# Substitutions in a nanobody against a DUF5615 domain-containing protein

The starting design is a 122-residue nanobody (VHH) that rests its CDR2 and CDR3 loops against two helices and the neighboring loops of its target, a DUF5615 domain-containing protein from the PVC group. Nothing here has been assayed: the structures and all effects on binding are model predictions.

Target sequence: MSLAVYMDVHVPAAVTEGLRRKLLDVRTAQADSAGRLSDEELLARATAVGCVLLTLDADFLEITARWQQHGVPFSGVLFAPQGTPIGRMIEDSELCLAGMTADEFRSRLVHLPLR

Starting nanobody: QVQLQESGGGSVQAGGSLKLSCAASGRSISTYSIGWFRQAPGQDREFVATISRRGIPIYADSVKGRFTISRDNAKNTGYLQMNSLKPEDTAVYYCAAGTASLLLFESDVDYWGQGTQVTVSS

Co-folded model of the target and the binder:
Amino acid sequence: MSLAVYMDVHVPAAVTEGLRRKLLDVRTAQADSAGRLSDEELLARATAVGCVLLTLDADFLEITARWQQHGVPFSGVLFAPQGTPIGRMIEDSELCLAGMTADEFRSRLVHLPLR
Amino acid sequence: QVQLQESGGGSVQAGGSLKLSCAASGRSISTYSIGWFRQAPGQDREFVATISRRGIPIYADSVKGRFTISRDNAKNTGYLQMNSLKPEDTAVYYCAAGTASLLLFESDVDYWGQGTQVTVSS
């Protein structure tokens, strides 16, 4: 089945709505009262609830590299640069969440948009 | 300026449980992240678990699902509940505290406890 996704606070609401229309399990940092968490705490929280983190924050490139290098596990990250079109975020996130297993996504950062 | 004292270590057979405590003195732990690291003979000290001051935990792969980290700020104490223990869990367990948001690496740690021995026999 498709993987669940955890939306960083700055992900546009239209992306959240689009993924929910595709019947994905979407959680938001806002509904989880996680707006004050540091970036590393946010990744830890998404991992604890079994969700791939979707974020626009480039800080996660360094964070995930450090966690990978030191064997600290996480459930996965979808990273989209600021300015990525909303439609591309929705479509490409769905492809990854429906097409990858939890094991394939484990401790992996995937760049959006997909090529 | 923070002193950490571990307790609750000891010997147990494989499959058993232990609960480690880390009592802090000097300052309230409410402003610190808490962590547990361990060191087996002849090995480097390795990350086990950490919990942020906001209560967000993360675990090493080797202990996930078996260990639970928690904190009680009112008692100025951190805890590590260790279930389904295996012989490879045998190590000296060190409590850690620091101002970093999570204590994932030794370099994140500001204060160490003295360590408590955990021995798991088969």
């Amino acid at each position: 089945m498709s993987l669940a996704v955890y939306m960083d606070v700055h992900v546009p609401a239209a992306v959240t709505e689009g993924l929910r229309r595709k019947l994905l399990d979407v959680r938001t940092a806002q509904a989880d009262s996680a707006g004050r968490l540091s970036d590393e705490e946010l990744l830890a929280r998404a991992t604890a609830v079994g969700c791939v983190l979707l974020t626009l924050d480039a800080d996660f490139l360094e964070i995930t590299a450090r966690w990978q290098q030191h064997g600290v596990p996480f459930s996965g990250v979808l990273f989209a640069p600021q300015g990525t079109p909303i439609g591309r975020m929705i479509e490409d996130s769905e492809l990854c969440l429906a097409g990858m297993t939890a094991d394939e996504f484990r401790s992996r950062l995937v760049h959006l948009p997909l090529r | 300026q923070v002193q950490l004292q571990e307790s609750g270590g000891g010997s147990v057979q494989a499959g058993g449980s232990l609960k480690l405590s880390c009592a802090a003195s000097g300052r309230s732990i409410s402003t610190y992240s808490i962590g547990w690291f361990r060191q087996a003979p002849g090995q480097d000290r390795e990350f086990v678990a950490t919990i942020s001051r906001r209560g967000i935990p993360i675990y090493a792969d080797s202990v996930k699902g078996r260990f639970t980290i928690s904190r009680d700020n009112a008692k100025n104490t951190g805890y590590l509940q260790m279930n389904s223990l295996k012989p490879e869990d045998t190590a000296v367990y060190y409590c850690a505290a620091g101002t970093a948001s999570l204590l994932l690496f030794e370099s994140d740690v500001d204060y160490w406890g003295q360590g408590t021995q955990v021995t798991v026999s088969s």

Numbering runs sequentially along each chain and follows no antibody scheme.

In CDR2, Ser52 hydrogen-bonds to target Glu41, and Arg54 forms a salt bridge with the same glutamate. Binder Ile56 and Ile58 cover a largely nonpolar stretch that includes target Leu37, Ala44, Trp67 and Val72. In CDR3, Ser101 hydrogen-bonds to target Ser38, while Leu102, Leu104 and Phe105 lie over the region around target Trp67. From the framework, Asp61 pairs with target Arg106, which also has the like charge of binder Lys64 nearby.

## 1. Leu102→Tyr

Leu102→Tyr, in CDR3, is predicted to be neutral. The leucine lies against target Glu40, Glu41 and Trp67; tyrosine keeps both glutamates and trades Trp67 for Ala44. Small gains and losses elsewhere appear to cancel, so the site seems to accommodate a ring without profiting from it. The starting design remains the best so far.

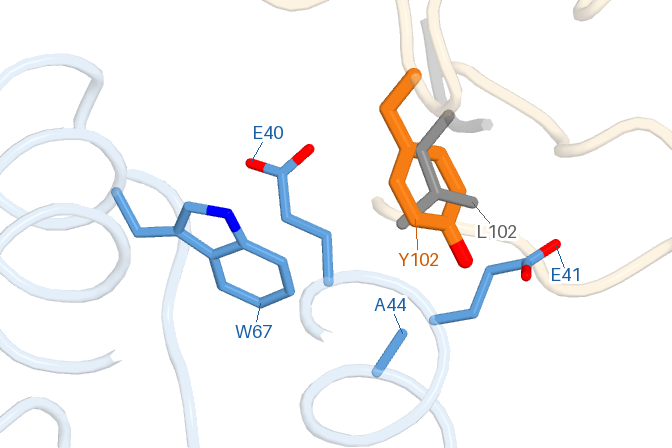
Leu102→Tyr beside target Glu40, Glu41, Ala44 and Trp67, with the old side chain gray, the new one orange and target residues blue. In every panel, a dashed line is a polar contact in that particular model; a bond that most other predictions lack is treated as absent in the text.

## 2. Leu104→Phe

With Leu104→Phe in CDR3, the nanobody is a poorer predicted binder than the start. Leucine fits against target Trp67 and Val72, whereas the variant cannot be placed reliably on the target. Phenylalanine is also hydrophobic, so its larger, rigid ring is the likely difficulty.

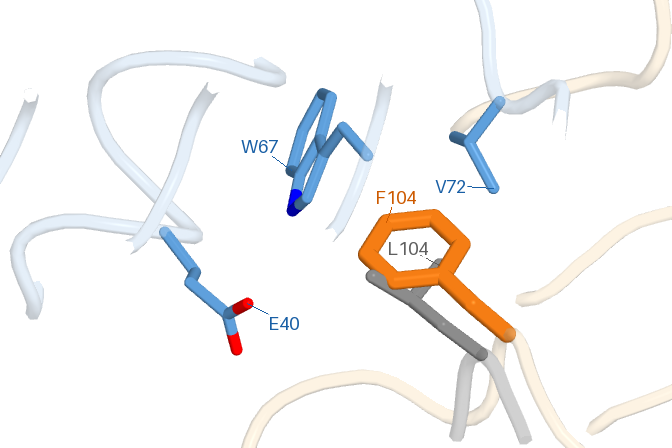
Leu104→Phe with target Glu40, Trp67 and Val72.

## 3. Ile56→Glu

The CDR2 substitution Ile56→Glu is computed to be unfavorable. Isoleucine contacts target Leu37, Ala44 and Arg45, and with glutamate the binding mode becomes uncertain. Although Arg45 could offer a charge partner, a carboxylate here would probably sit poorly among the nonpolar neighbors and near target Glu41.

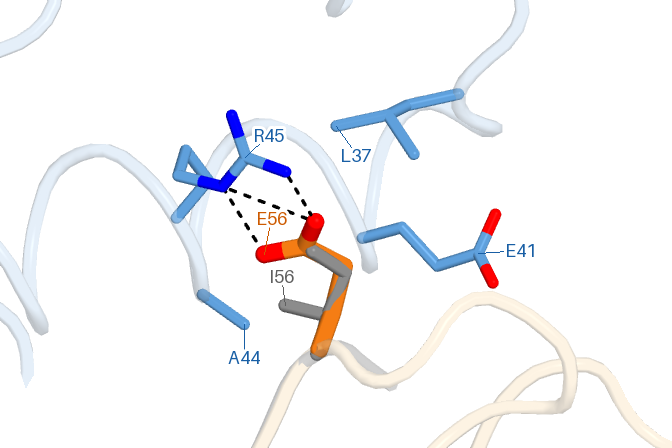
Ile56→Glu among target Leu37, Glu41, Ala44 and Arg45.

## 4. Ser52→Asn + Ile56→Val

Ser52→Asn + Ile56→Val scores far below the starting design and yields no dependable model of the complex. Within CDR2, the pair replaces the hydroxyl bonded to target Glu41 with a larger amide and trims the side chain over target Leu37, Ala44 and Arg45. This design alone cannot show which change is responsible.

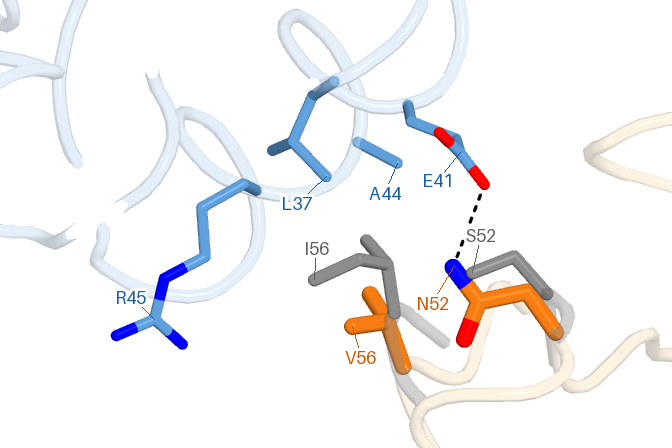
Ser52→Asn + Ile56→Val with target Leu37, Glu41, Ala44 and Arg45.

## 5. Leu104→Asn

The calculation disfavors Leu104→Asn relative to the start, and it leaves the nanobody's position unresolved. Asparagine is close to leucine in size, but its amide needs hydrogen-bond partners. The nonpolar surface of target Trp67 and Val72 presumably offers little to replace the water it would lose.

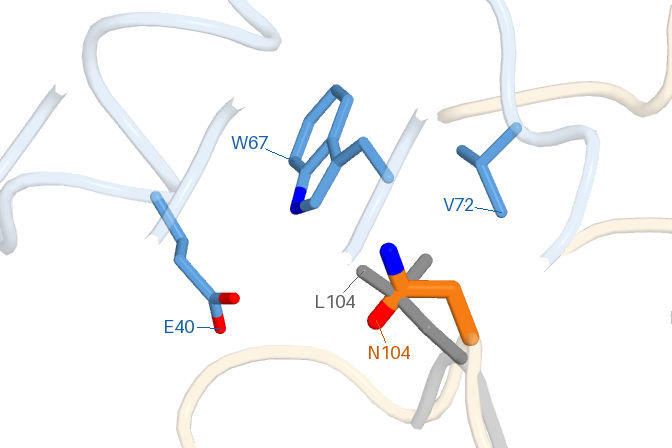
Leu104→Asn near target Glu40, Trp67 and Val72.

## 6. Ile56→Leu + Leu102→Arg

Combining Ile56→Leu + Leu102→Arg is predicted to be strongly deleterious. The first moves the branch point of the side chain facing target Leu37, Ala44 and Arg45. The second brings a positive charge to a site bordered by target Glu40, Glu41 and Trp67. Despite the apparent charge match, no convincing complex emerges, and the starting design stays ahead.

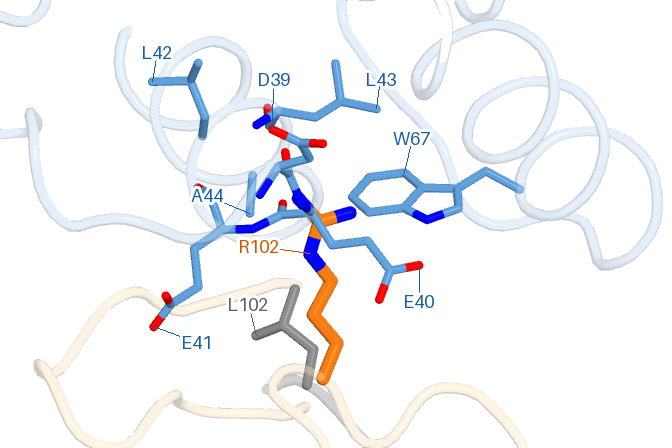
Leu102→Arg, laid onto the earlier design's pose, with target residues including Glu40, Glu41, Ala44 and Trp67.

## 7. Ile56→Arg + Ile58→Glu

Ile56→Arg + Ile58→Glu gives a much poorer predicted binder than the start. The two CDR2 isoleucines together span target Leu37, Ala44, Arg45, Trp67 and Val72, and the variant has no well-defined placement. Burying two charges on this mostly hydrophobic surface is a plausible cause, though their separate costs are unknown.

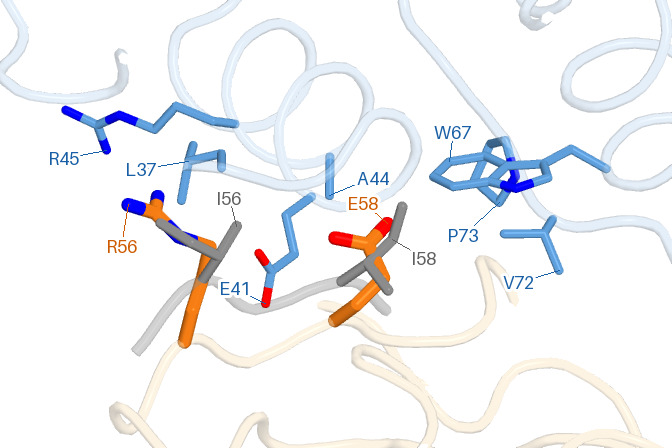
Ile56→Arg + Ile58→Glu facing target Leu37, Ala44, Arg45, Trp67 and Val72.

## 8. Ile56→Leu

On its own, Ile56→Leu scores below the starting design. The isoleucine's fit against target Leu37, Ala44 and Arg45 gives way to an uncertain pose. Because the two residues are isomers, shape seems to matter: isoleucine branches at the β-carbon, next to the backbone, and leucine one carbon farther out. This substitution may account for part of the loss in design 6.

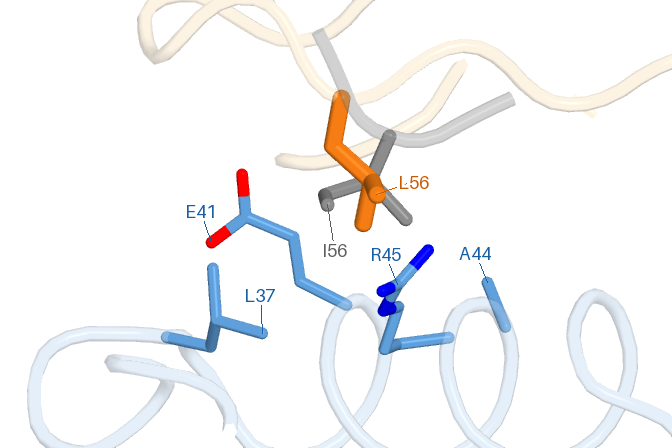
Ile56→Leu against target Leu37, Glu41, Ala44 and Arg45.

## 9. Ser52→Asn

Taken singly, Ser52→Asn is disfavored by the calculation, so the start is still the best design so far. Serine both touches and hydrogen-bonds to target Glu41. Asparagine can donate hydrogen bonds too, but the model finds no reliable arrangement for it, suggesting that the space suits a short hydroxyl. The loss is smaller than in design 4, where Val56 accompanied it.

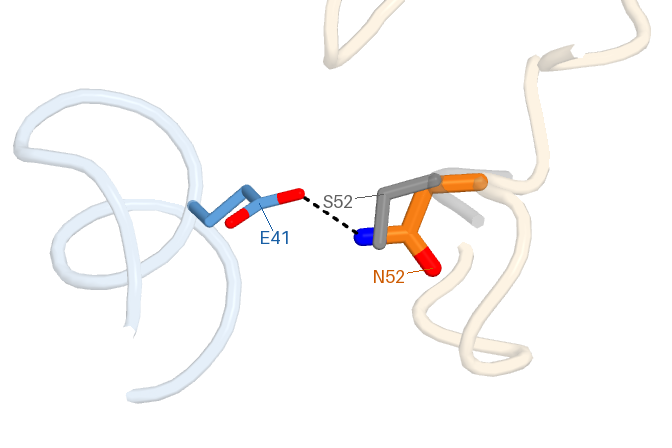
Ser52→Asn next to target Glu41.

## 10. Arg54→Tyr

Arg54→Tyr, in CDR2, is computed to be favorable. Arginine touches target Leu37 and forms a salt bridge with Glu41; tyrosine gives up the bridge, keeps Leu37 and adds contact with target Arg36. Binder Lys64 also no longer sits close to target Arg106. A ring spread over the Arg36–Leu37 loop may be worth more than an ion pair that competes with water. This becomes the best design so far, and Tyr54 is carried forward.

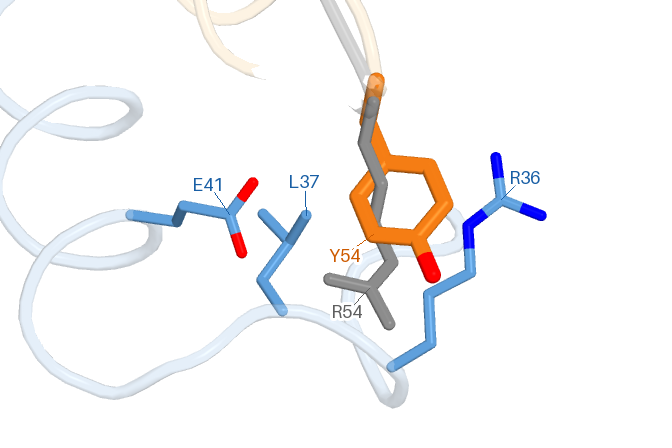
Arg54→Tyr with target Arg36, Leu37 and Glu41.

## 11. Leu102→Tyr + Leu104→His

Added to the Tyr54 design, Leu102→Tyr + Leu104→His is predicted to be highly deleterious. In that parent, Leu102 meets target Glu40 and Glu41, and Leu104 meets Trp67; the variant's contacts cannot be assigned with confidence. Tyr102 was neutral in the starting background, which casts suspicion on the polar histidine ring, although two rings in CDR3 could also crowd each other.

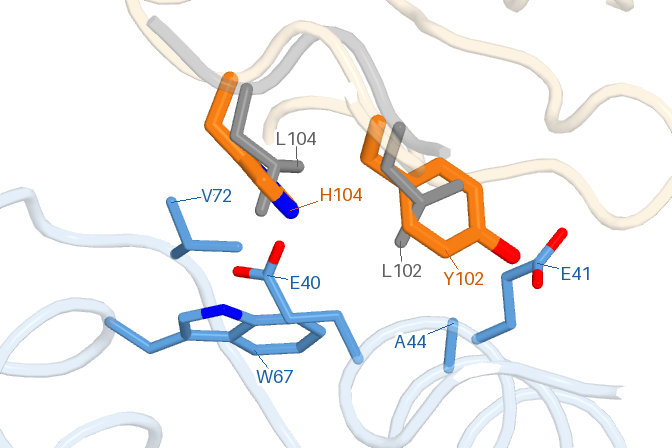
Leu102→Tyr + Leu104→His with target Glu40, Glu41, Ala44, Trp67 and Val72.

## 12. Ile56→Val + Ile58→Ala

Ile56→Val + Ile58→Ala scores above the Tyr54 design. Valine retains the β-branch and the contacts with target Leu37, Ala44 and Arg45, and it adds Glu41. Alanine only grazes target Ala44, giving up the isoleucine's contacts with Trp67 and Val72.

The contacts do not readily explain the gain, though smaller side chains may let CDR2 settle more comfortably. Neither substitution can be credited alone, particularly as Val56 was also present in design 4. Both join Tyr54 in the best design so far.

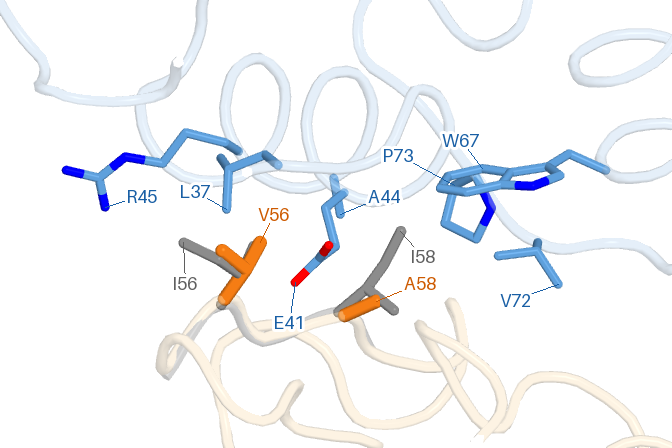
Ile56→Val + Ile58→Ala over target Leu37, Glu41, Ala44, Arg45, Trp67 and Val72.

## 13. Leu104→Glu + Phe105→Met

The calculation strongly disfavors Leu104→Glu + Phe105→Met compared with design 12, and it produces no trustworthy pose. This CDR3 pair puts a charge where leucine met target Trp67 and a flexible chain where a ring lay against target Arg66 and His70. Either could be costly, and the glutamate might also be repelled by nearby target Glu40.

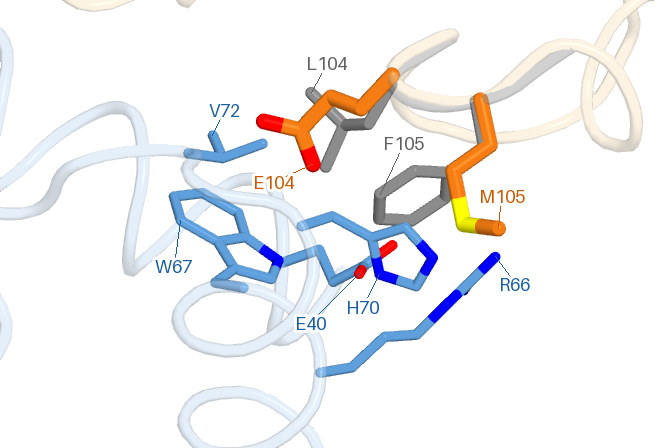
Leu104→Glu + Phe105→Met, laid onto the earlier design's pose, with target Glu40, Arg66, Trp67, His70 and Val72.

## 14. Ser101→Gly

With Ser101→Gly in CDR3, the nanobody is a far poorer predicted binder than design 12. Serine hydrogen-bonds to target Ser38 and rests against Glu41, while glycine hardly reaches either. The size of the drop from a single substitution suggests that this hydroxyl is an anchor, although glycine may also loosen the loop.

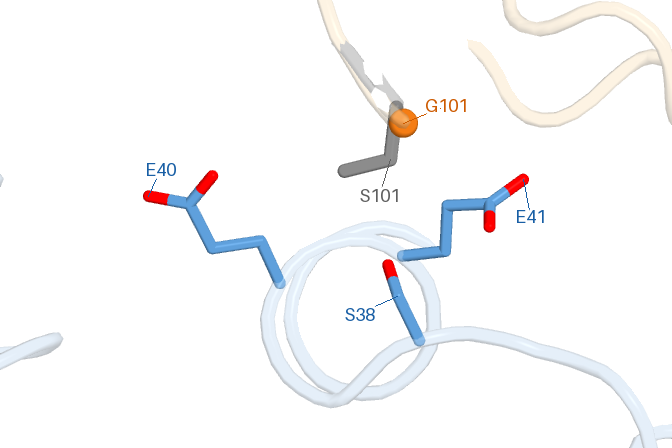
Ser101→Gly beside target Ser38, Glu40 and Glu41.

## 15. Ser52→Lys + Ser101→Ala

Ser52→Lys + Ser101→Ala is computed to be very unfavorable against design 12, with no clear binding mode. It removes both the CDR2 hydroxyl bonded to target Glu41 and the CDR3 hydroxyl bonded to target Ser38. Lysine complements glutamate in charge but is probably too long for the site. The result agrees with the single substitutions at both serines.

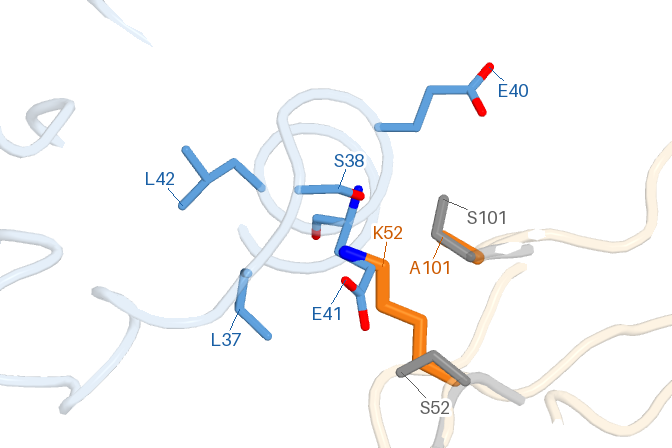
Ser52→Lys + Ser101→Ala, laid onto the earlier design's pose, with target Leu37, Ser38, Glu40, Glu41 and Leu42.

## 16. Leu104→Ile + Phe105→Tyr

Leu104→Ile + Phe105→Tyr is predicted to be beneficial relative to design 12. There, Leu104 touches only target Trp67, whereas isoleucine reaches Val72 as well. Tyrosine keeps the ring against target Arg66 and His70 and adds a hydrogen bond to Glu40. Binder Asp61 also gains a backbone-to-backbone hydrogen bond with target Gly71.

Both substitutions seem to refine the fit while preserving the existing chemistry, but their contributions cannot be separated. The pair is carried into the best design so far.

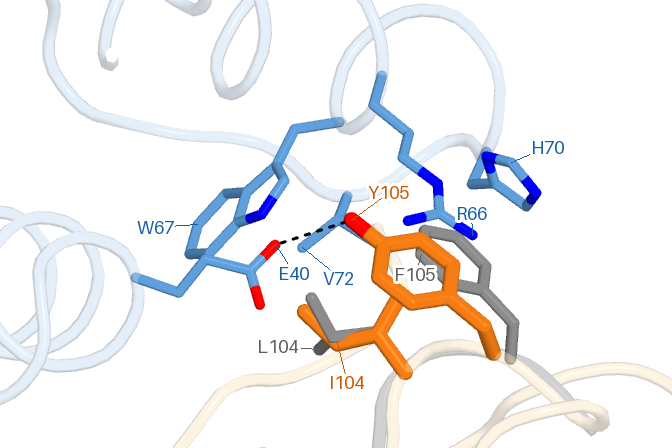
Leu104→Ile + Phe105→Tyr with target Glu40, Arg66, Trp67, His70 and Val72.

## 17. Pro57→Ile + Leu102→Ser

Pro57→Ile + Leu102→Ser scores far below design 16, and the complex is no longer well determined. Pro57 in CDR2 only brushes target Ala44, but its ring may hold the backbone in shape. Serine at 102 has much less surface than leucine to lay against target Glu40 and Glu41. Either change, or both, could explain the loss.

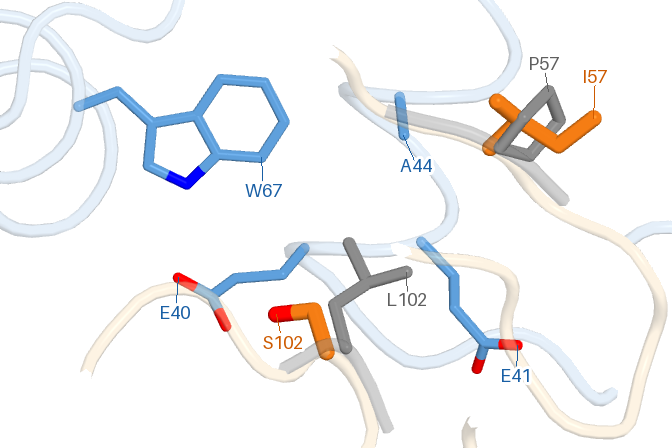
Pro57→Ile + Leu102→Ser, laid onto the earlier design's pose, with target Glu40, Glu41, Ala44 and Trp67.

## 18. Tyr54→Asp

Tyr54→Asp is disfavored by the calculation relative to design 16. Aspartate still touches target Leu37, but it loses the ring's contact with Arg36 and brings a negative charge close to target Glu41. Binder Ile104 also slips away from target Val72. Reduced packing and charge repulsion probably both contribute, and Tyr54 stays.

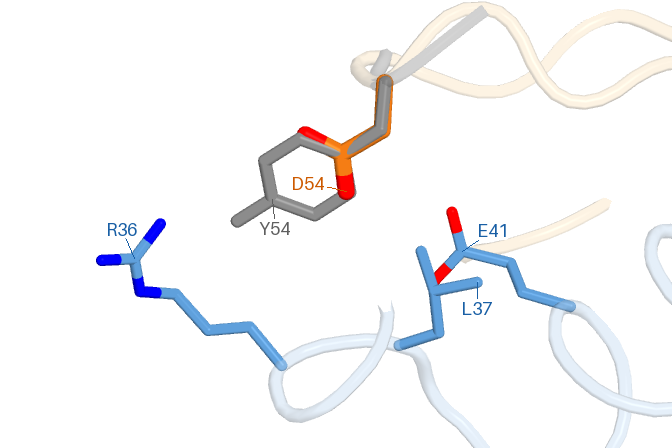
Tyr54→Asp near target Arg36, Leu37 and Glu41.

## The best design and what the target wants

Design 16 is the best overall, carrying Arg54→Tyr + Ile56→Val + Ile58→Ala + Leu104→Ile + Phe105→Tyr. It is a far better predicted binder than the start, and its interface is modelled with confidence.

Final nanobody: QVQLQESGGGSVQAGGSLKLSCAASGRSISTYSIGWFRQAPGQDREFVATISRYGVPAYADSVKGRFTISRDNAKNTGYLQMNSLKPEDTAVYYCAAGTASLLIYESDVDYWGQGTQVTVSS

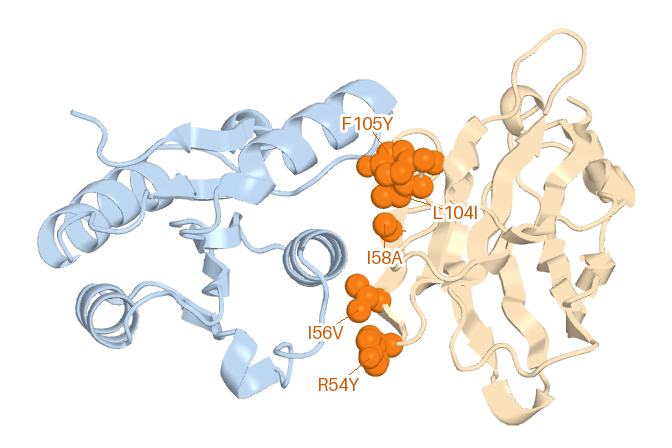
The whole final complex, with the target pale blue, the binder pale orange and the side chains that differ from the start as orange spheres.

The predictions favor two short hydroxyls as anchors: binder Ser52 bonded to target Glu41, and binder Ser101 bonded to target Ser38. Every design that replaces either is computed to be unfavorable.

Around these, they favor uncharged side chains of the right shape. In CDR2, that means a tyrosine at 54 over target Arg36 and Leu37, and a β-branched hydrophobic residue at 56 over Leu37, Ala44 and Arg45. Position 58 can be as small as alanine, at least alongside Val56.

In CDR3, position 102 accepts leucine, or tyrosine in the starting background, against target Glu40 and Glu41. Position 104 suits leucine or isoleucine on target Trp67 and Val72. At 105, the best design has a ring against target Arg66 and His70, with a hydroxyl reaching Glu40. The framework completes the interface: binder Phe47 touches target Val72, and binder Asp61 engages Gly71, Pro73 and Arg106.

The predictions argue against leucine or glutamate at 56, bulky rings or polar groups at 104, and an acid at 54. Although the target presents several charged residues, every design that introduces a new charge is a poorer predicted binder, so the calculations favor close packing and well-placed neutral hydrogen-bond donors on this surface.